# A helical minibinder against a helix-turn-helix transcriptional regulator

The surface this binder covers is mostly helical, with hydrophobic side chains lying among charged and polar ones. It belongs to a helix-turn-helix transcriptional regulator from Gammaproteobacteria and draws on the beginning, middle and end of the chain.

Target sequence: MSSVHDYHQDIIDELIRWIAQQHDKTITTAIVAERAGFSHWHMQRIFKQRTGITLGRYIKNIRLGKAVFELIKGNETVIIIALQYGYESQQTFTRAIKSYTGLSPGVIKRLPNEQKMSLLEWVLNQNSQ

Starting sequence of the 63-residue minibinder: MSEEERAKIRARRVMRRAIAAEIILEFRERARRTGSEGDRGMYLRNADFVAGEVERLDAAEPR

Structure prediction before any mutation:
């Protein structure tokens, strides 16, 4: 019974939620480890063991998923969204979004609402890889 | 099912809900702020879609 509330699992669950709430584009695996009170190596090991993906990949997926969401909303230009998410240029951002979704930022912004919602569904499923 | 697999399923569920919560809040906040009746309706439907997808995806996972 006591092992069901595994101390590490509770910490990982809290970190997952906290990372998703952060808008700071400079968040790093080291910052997350410091917040949790673990060494950098220990945090990354526990996170991967418990979740199946690396902490760095999760942080990157959250950042890219939020950027996709901003594109879907359609209220900001591609360059402004790129800068908000810490990309040096629109070109670098476009490459990252295409690698992540298979679509350019411009294409995403022009999708019909039904296809935009399908893309959001896809984003919700990406943390299983 | 191994303990390791249970942990990964739990983690996926927590991750899905954490991401979805941020998206749902933003759509609902935009619905509240917009002066456009059409946009308000769209934002509210989008929030409901995301909430429904989280429930569907959670229900699809092994127990």
């Amino acid at each position: 019974m006591s092992s069901v509330h595994d101390y590490h699992q509770d910490i990982i669950d809290e970190l997952i939620r906290w990372i998703a709430q952060q808008h700071d584009k400079t968040i790093t695996t080291a910052i997350v480890a410091e917040r949790a009170g673990f060494s950098h190596w220990h945090m990354q090991r526990i996170f991967k063991q418990r979740t199946g993906i690396t902490l760095g990949r999760y942080i990157k997926n959250i950042r890219l998923g939020k950027a996709v969401f901003e594109l879907i909303k359609g209220n900001e230009t591609v360059i402004i969204i790129a800068l908000q998410y810490g990309y040096e240029s629109q070109q670098t951002f476009t490459r990252a979004i295409k690698s992540y979704t298979g679509l350019s930022p411009g294409v995403i912004k022009r999708l019909p609402n039904e296809q935009k919602m399908s893309l959001l569904e896809w984003v919700l499923n990406q943390n299983s890889q | 099912m191994s303990e390791e697999e249970r942990a990964k399923i739990r983690a996926r569920r927590v991750m899905r809900r954490a991401i979805a919560a941020e998206i749902i809040l933003e759509f609902r906040e935009r619905a509240r702020r917009t002066g456009s009746e059409g946009d308000r309706g769209m934002y509210l439907r989008n929030a409901d879609f995301v909430a429904g997808e989280v429930e569907r995806l959670d229900a699809a996972e092994p127990r």

The binder's first helix makes most of the contacts, crossing target Ile16, Phe47, Tyr58, Ile62, Phe69 and Leu120. Its second helix follows the target from Asn113 to Asn125. Every structure and effect described here comes from computational prediction rather than measurement. Each variant makes one replacement in the best design so far, the baseline, and is compared with it.

## Variant 1: A20V

Should the binder carry A20V, its affinity for the target is predicted to fall sharply. Binder Ala20, in the first helix, only grazes target Leu124. With valine the complex cannot be modelled reliably, so its contacts are unknown. There may be little room for a branched side chain, and valine also favors helices less than alanine does. Alanine stays.

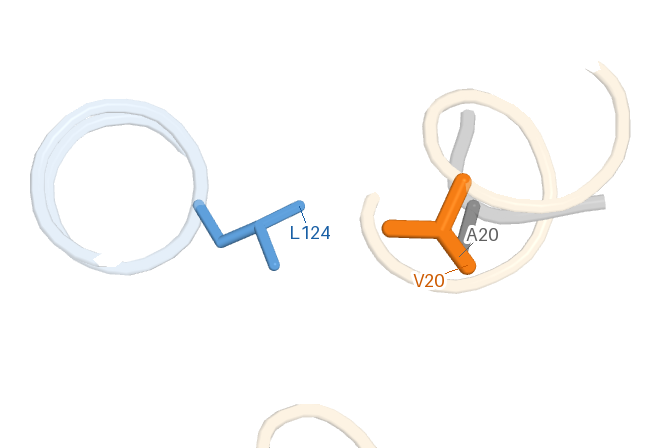
A20V beside target Leu124, with the old side chain in gray, the new one in orange and the target's residue in blue. Here and below, any dashes link polar atoms that lie close in one sampled model; the description keeps to bonds found in a majority of the models.

## Variant 2: F27L

F27L is a large predicted loss for binding. Late in the first helix, binder Phe27 rests against target Phe69, Met117 and Leu120, whereas the leucine variant finds no dependable placement. Leucine is still hydrophobic, so the patch probably needs the breadth of the ring, which is retained.

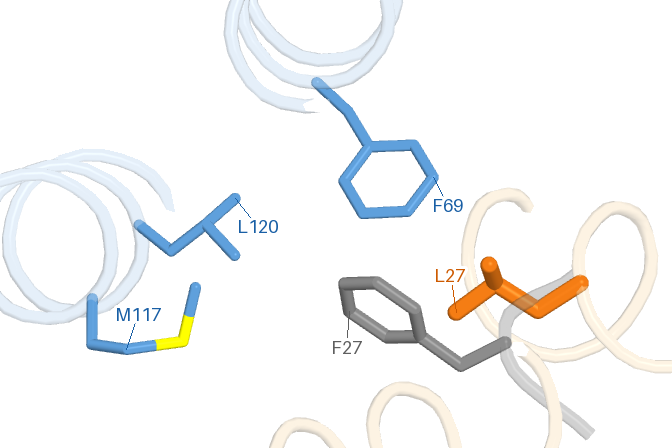
F27L with target Phe69, Met117 and Leu120.

## Variant 3: E22T

The modelled interaction of the E22T variant loses much strength against the baseline. Glu22, in the binder's first helix, lies against target Gln21. The threonine model is too uncertain to read, though a short, beta-branched side chain could cost both reach and helix stability. Glutamate is kept.

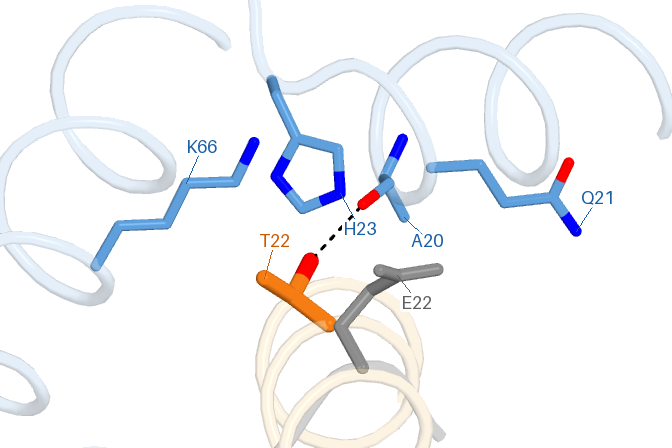
E22T among target Ala20, Gln21, His23 and Lys66.

## Variant 4: M42S

With M42S, the binder's affinity is expected to fall. Met42, on the binder's second helix, leans on target Asn113. Serine is presumably too short to do the same, but no trustworthy arrangement emerges to confirm this. The starting design remains the baseline.

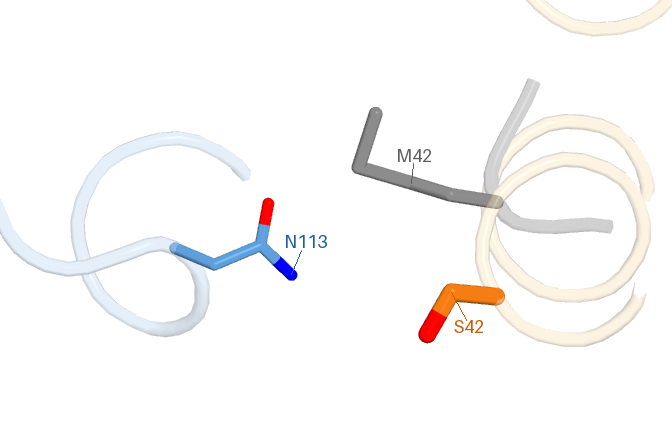
M42S next to target Asn113.

## Variant 5: I19L

I19L is a large predicted gain for binding. In the middle of the first helix, binder Ile19 touches target Ile62; leucine keeps that contact and also reaches target Leu124 and Asn127. Binder Arg16 settles against Leu124 too, while binder Met15 gives up its packing against Asn127.

The two side chains are the same size, so shape is the likely cause: branching one carbon farther from the backbone seems to let leucine bridge two target segments. I19L joins the baseline.

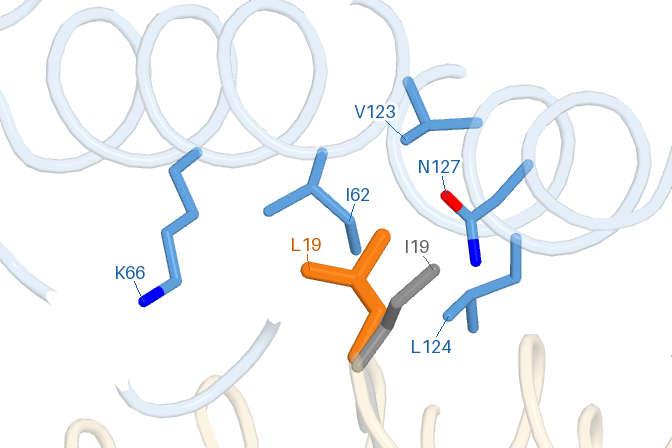
I19L among target Ile62, Lys66, Val123, Leu124 and Asn127.

## Variant 6: A7R

The computed interaction of the A7R variant gains strength over the baseline. Early in the first helix, binder Ala7 scarcely reaches target Arg50, whereas arginine lies against it. This brings two positive charges close together, but arginines can associate through their long stems and flat guanidinium groups, and the added contact may outweigh the repulsion. A7R is carried forward with I19L.

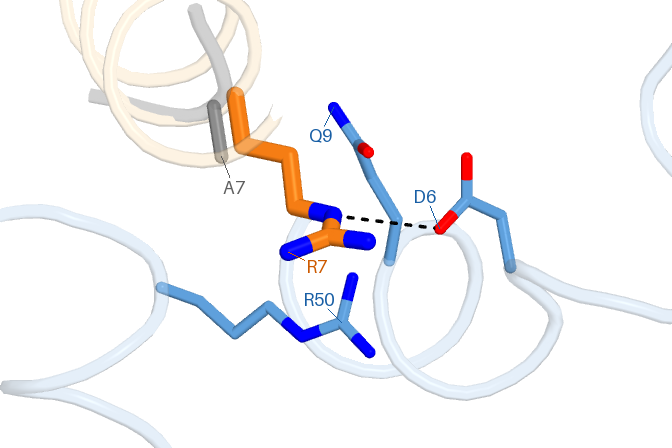
A7R with target Asp6, Gln9 and Arg50.

## Variant 7: K8H

Should the binder carry K8H, its predicted affinity holds about steady. Both side chains at this first-helix position touch target Thr51 and Gly52. Histidine adds hydrogen bonds to the backbone of target Gln49 and Gly52, but binder Arg7 loses its packing against target Arg50. The changes may offset one another, and lysine stays.

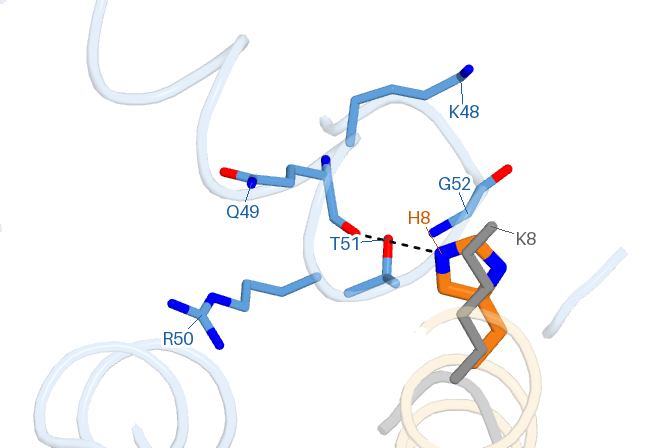
K8H along the target stretch from Lys48 to Gly52.

## Variant 8: R10K

R10K is predicted to be roughly binding-neutral. In the baseline, Arg10 of the binder's first helix rests on target Gln9. Lysine instead forms a salt bridge with target Asp13, and binder Val14 picks up target Arg17. Either long, positive side chain appears adequate here, and the baseline keeps arginine.

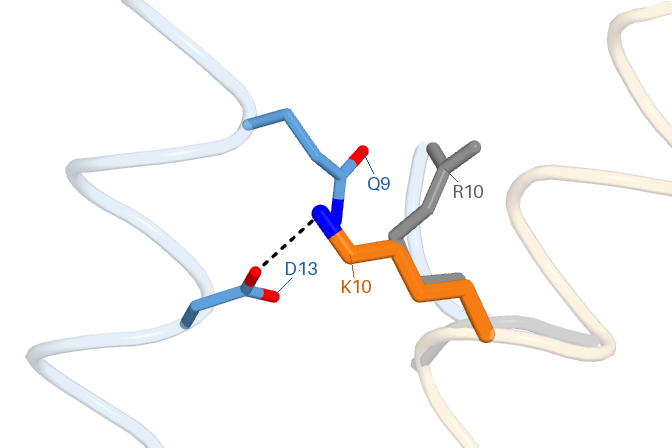
R10K with target Gln9 and Asp13.

## Variant 9: A18I

The A18I variant makes a weaker modelled interaction than the baseline. Binder Ala18, in the first helix, sits against target Ile16 and Arg17; isoleucine meets target Arg17, Ala20 and Gln21.

New contacts appear from binder Arg7 and Lys8 to target Thr51, and from binder Arg12 to target Gln129. However, binder Val14 leaves target Asp13, and binder Met15 leaves target Ile16 and Phe47. The extra bulk seems to lever the helix away from useful hydrophobic packing, and the replacement is dropped.

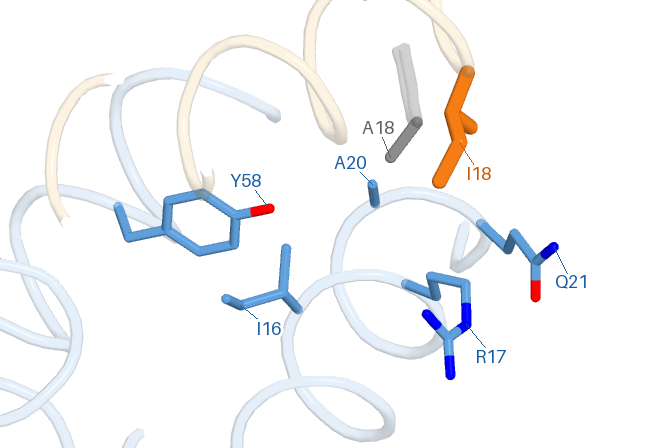
A18I among target Ile16, Arg17, Ala20, Gln21 and Tyr58.

## Variant 10: R16T

If the binder takes R16T, its affinity is expected to drop. Like Arg16 in the binder's first helix, threonine touches target Leu124, and it adds a hydrogen bond to that residue's backbone. Meanwhile binder Leu19 loses target Asn127, and binder Met15 trades its backbone hydrogen bond to Asn127 for packing and loses target Ser128. This loosening near the target's C-terminus may cost more than the new bond supplies. Arginine is retained.

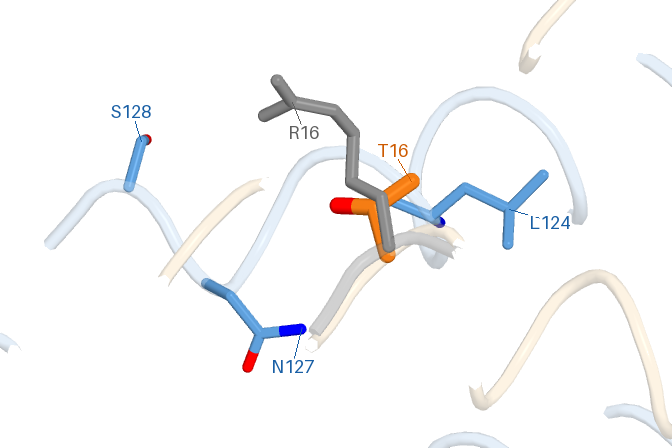
R16T with target Leu124, Asn127 and Ser128.

## Variant 11: E53K

E53K is about neutral for computed binding. On the second helix, binder Glu53 lies against target Glu121, with their negative charges close together. Lysine keeps the packing and turns the repulsion into a salt bridge, so the contacts do not explain the lack of benefit. The baseline is unchanged.

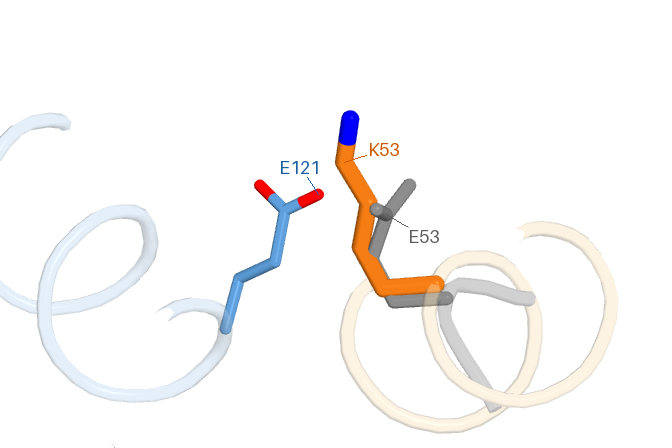
E53K beside target Glu121.

## Variant 12: R7F

The predicted interaction of the R7F variant loses strength against the baseline. Phenylalanine still lies against target Arg50, without binder Arg7's like charge. Farther along the first helix, though, binder Met15 and Leu19 lose contacts with target Asn127, and binder Arg30 loses its hydrogen bond to target Asn75. A rigid ring may seat the helix less well than flexible arginine, which stays.

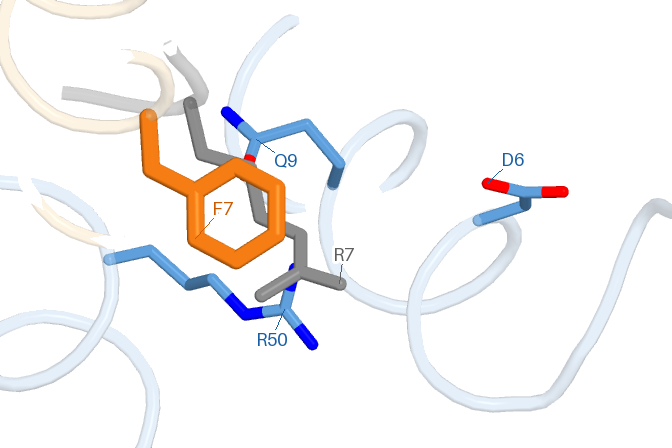
R7F with target Asp6, Gln9 and Arg50.

## Variant 13: A18R

Should the binder carry A18R, its predicted affinity falls steeply. Binder Ala18 fits against target Ile16 and Arg17, but with arginine no credible complex is obtained. Taken with the isoleucine result, this suggests a shortage of room, perhaps compounded by placing a positive charge beside target Arg17. Alanine is kept.

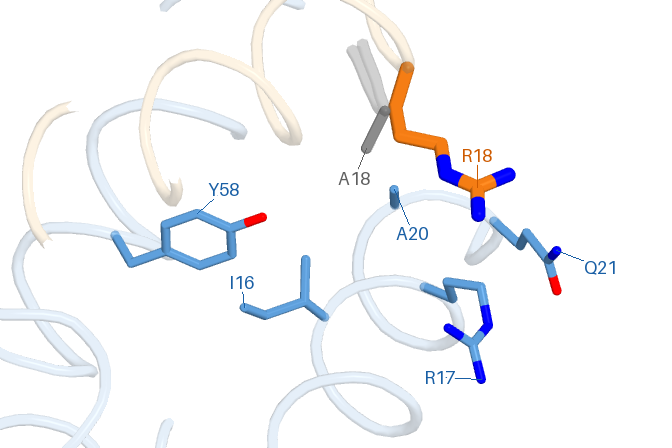
A18R among target Ile16, Arg17, Ala20, Gln21 and Tyr58.

## Variant 14: E53A

E53A is a predicted gain for binding. Alanine still touches target Glu121, without the repulsion that binder Glu53 brings, and binder Arg30 gains a hydrogen bond to the backbone of target Lys73. Charge relief alone is an unlikely explanation, since lysine also removes the repulsion and brings no benefit. A small, helix-favoring side chain may let the second helix settle more comfortably. E53A joins I19L and A7R in the baseline.

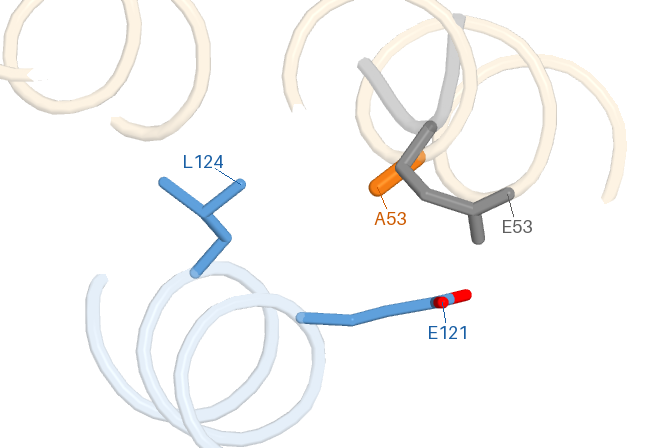
E53A with target Glu121 and Leu124.

## Variant 15: L57Y

The modelled interaction weakens in the L57Y variant. Near the end of the second helix, binder Leu57 covers target Leu124 and Asn125. Tyrosine keeps Asn125 but exchanges Leu124 for target Glu121, packing against it and hydrogen bonding to its backbone.

Binder Arg16 and Phe49 gain contacts with target Asn125 and Glu121 respectively, while binder Arg30 loses its bond to the backbone of target Lys73. The new contacts with polar residues may be a poor trade for leucine against leucine. The replacement is set aside.

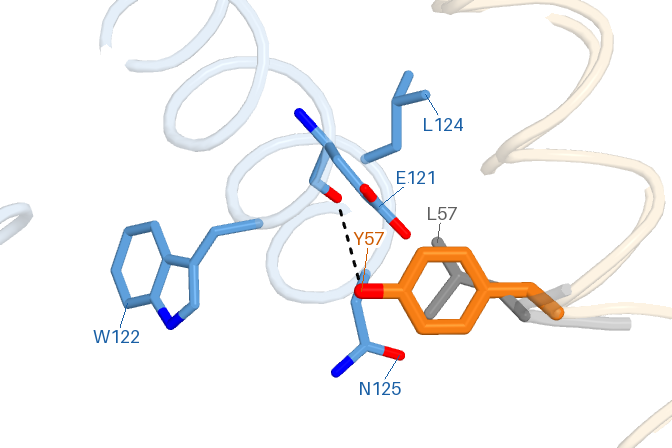
L57Y with target Glu121, Trp122, Leu124 and Asn125.

## Variant 16: N46R

With N46R, affinity is expected to stay much the same. Like Asn46 on the binder's second helix, arginine hydrogen bonds to target Asn113 and rests on target Met117. Binder Phe27 loses target Met117, binder Met42 loses target Asn113, and binder Arg30 loses its bond to the backbone of target Lys73. The contacts do not show why these losses cost so little. Asparagine stays.

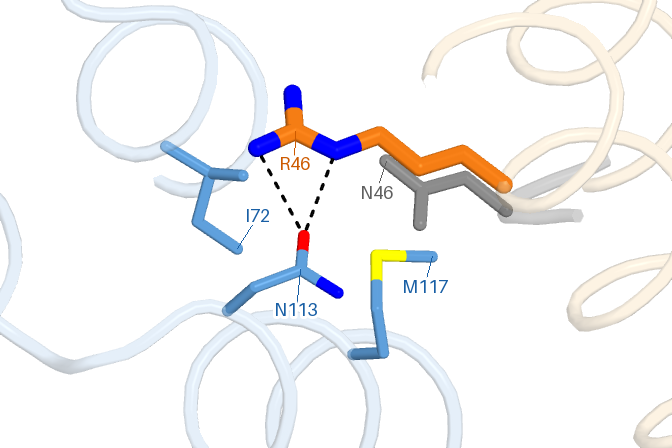
N46R with target Ile72, Asn113 and Met117.

## Variant 17: V14M

V14M is essentially binding-neutral in the prediction. Valine and methionine at this first-helix position both lie against target Asp13 and Ile16. Binder Arg16 gains a hydrogen bond to target Ser128, while binder Ala18 loses target Arg17. The longer side chain apparently does the same job, and valine is kept.

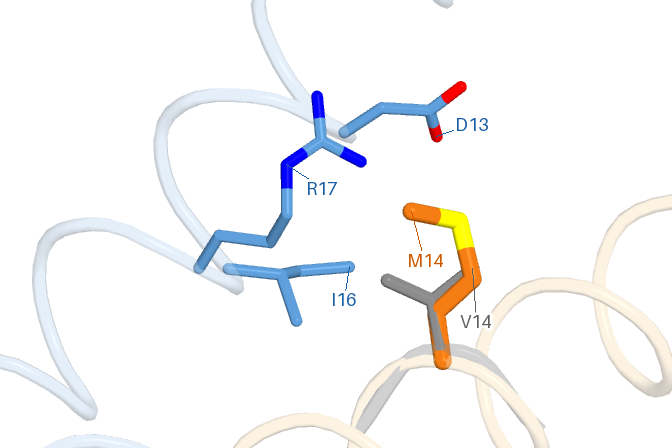
V14M with target Asp13, Ile16 and Arg17.

## The final design

The best design of the series combines A7R, I19L and E53A. It is predicted to bind far better than the start, and its interface is modelled with confidence.

Final sequence: MSEEERRKIRARRVMRRALAAEIILEFRERARRTGSEGDRGMYLRNADFVAGAVERLDAAEPR

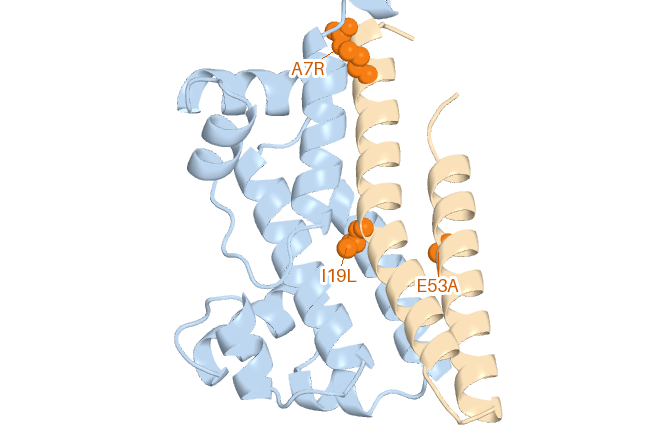
The final complex, with the target in pale blue, the binder in pale orange and the side chains changed by A7R, I19L and E53A as orange spheres.

## What this target wants from a binder

The predictions favor a first helix with a well-fitted hydrophobic face. Binder Met15 meets the cluster around target Ile16, Phe47 and Tyr58, and binder Ile23 meets target Phe69 and Leu120, although neither position is varied here. Leucine is strongly preferred to isoleucine at binder position 19, and phenylalanine to leucine at 27. Binder positions 18 and 20 do best as alanine, and added bulk there is best avoided.

Around that face, the models favor long side chains on the binder: arginine over alanine or phenylalanine at 7, arginine at 16 and glutamate at 22 over threonine, and methionine over serine at 42. Toward the end of the second helix, they favor alanine over either charged residue tried at 53, and leucine over tyrosine at 57. Binder positions 8, 10, 14 and 46 each tolerate the one alternative tried. An extra hydrogen bond or salt bridge does not by itself promise stronger predicted binding, especially when it comes at the expense of existing packing.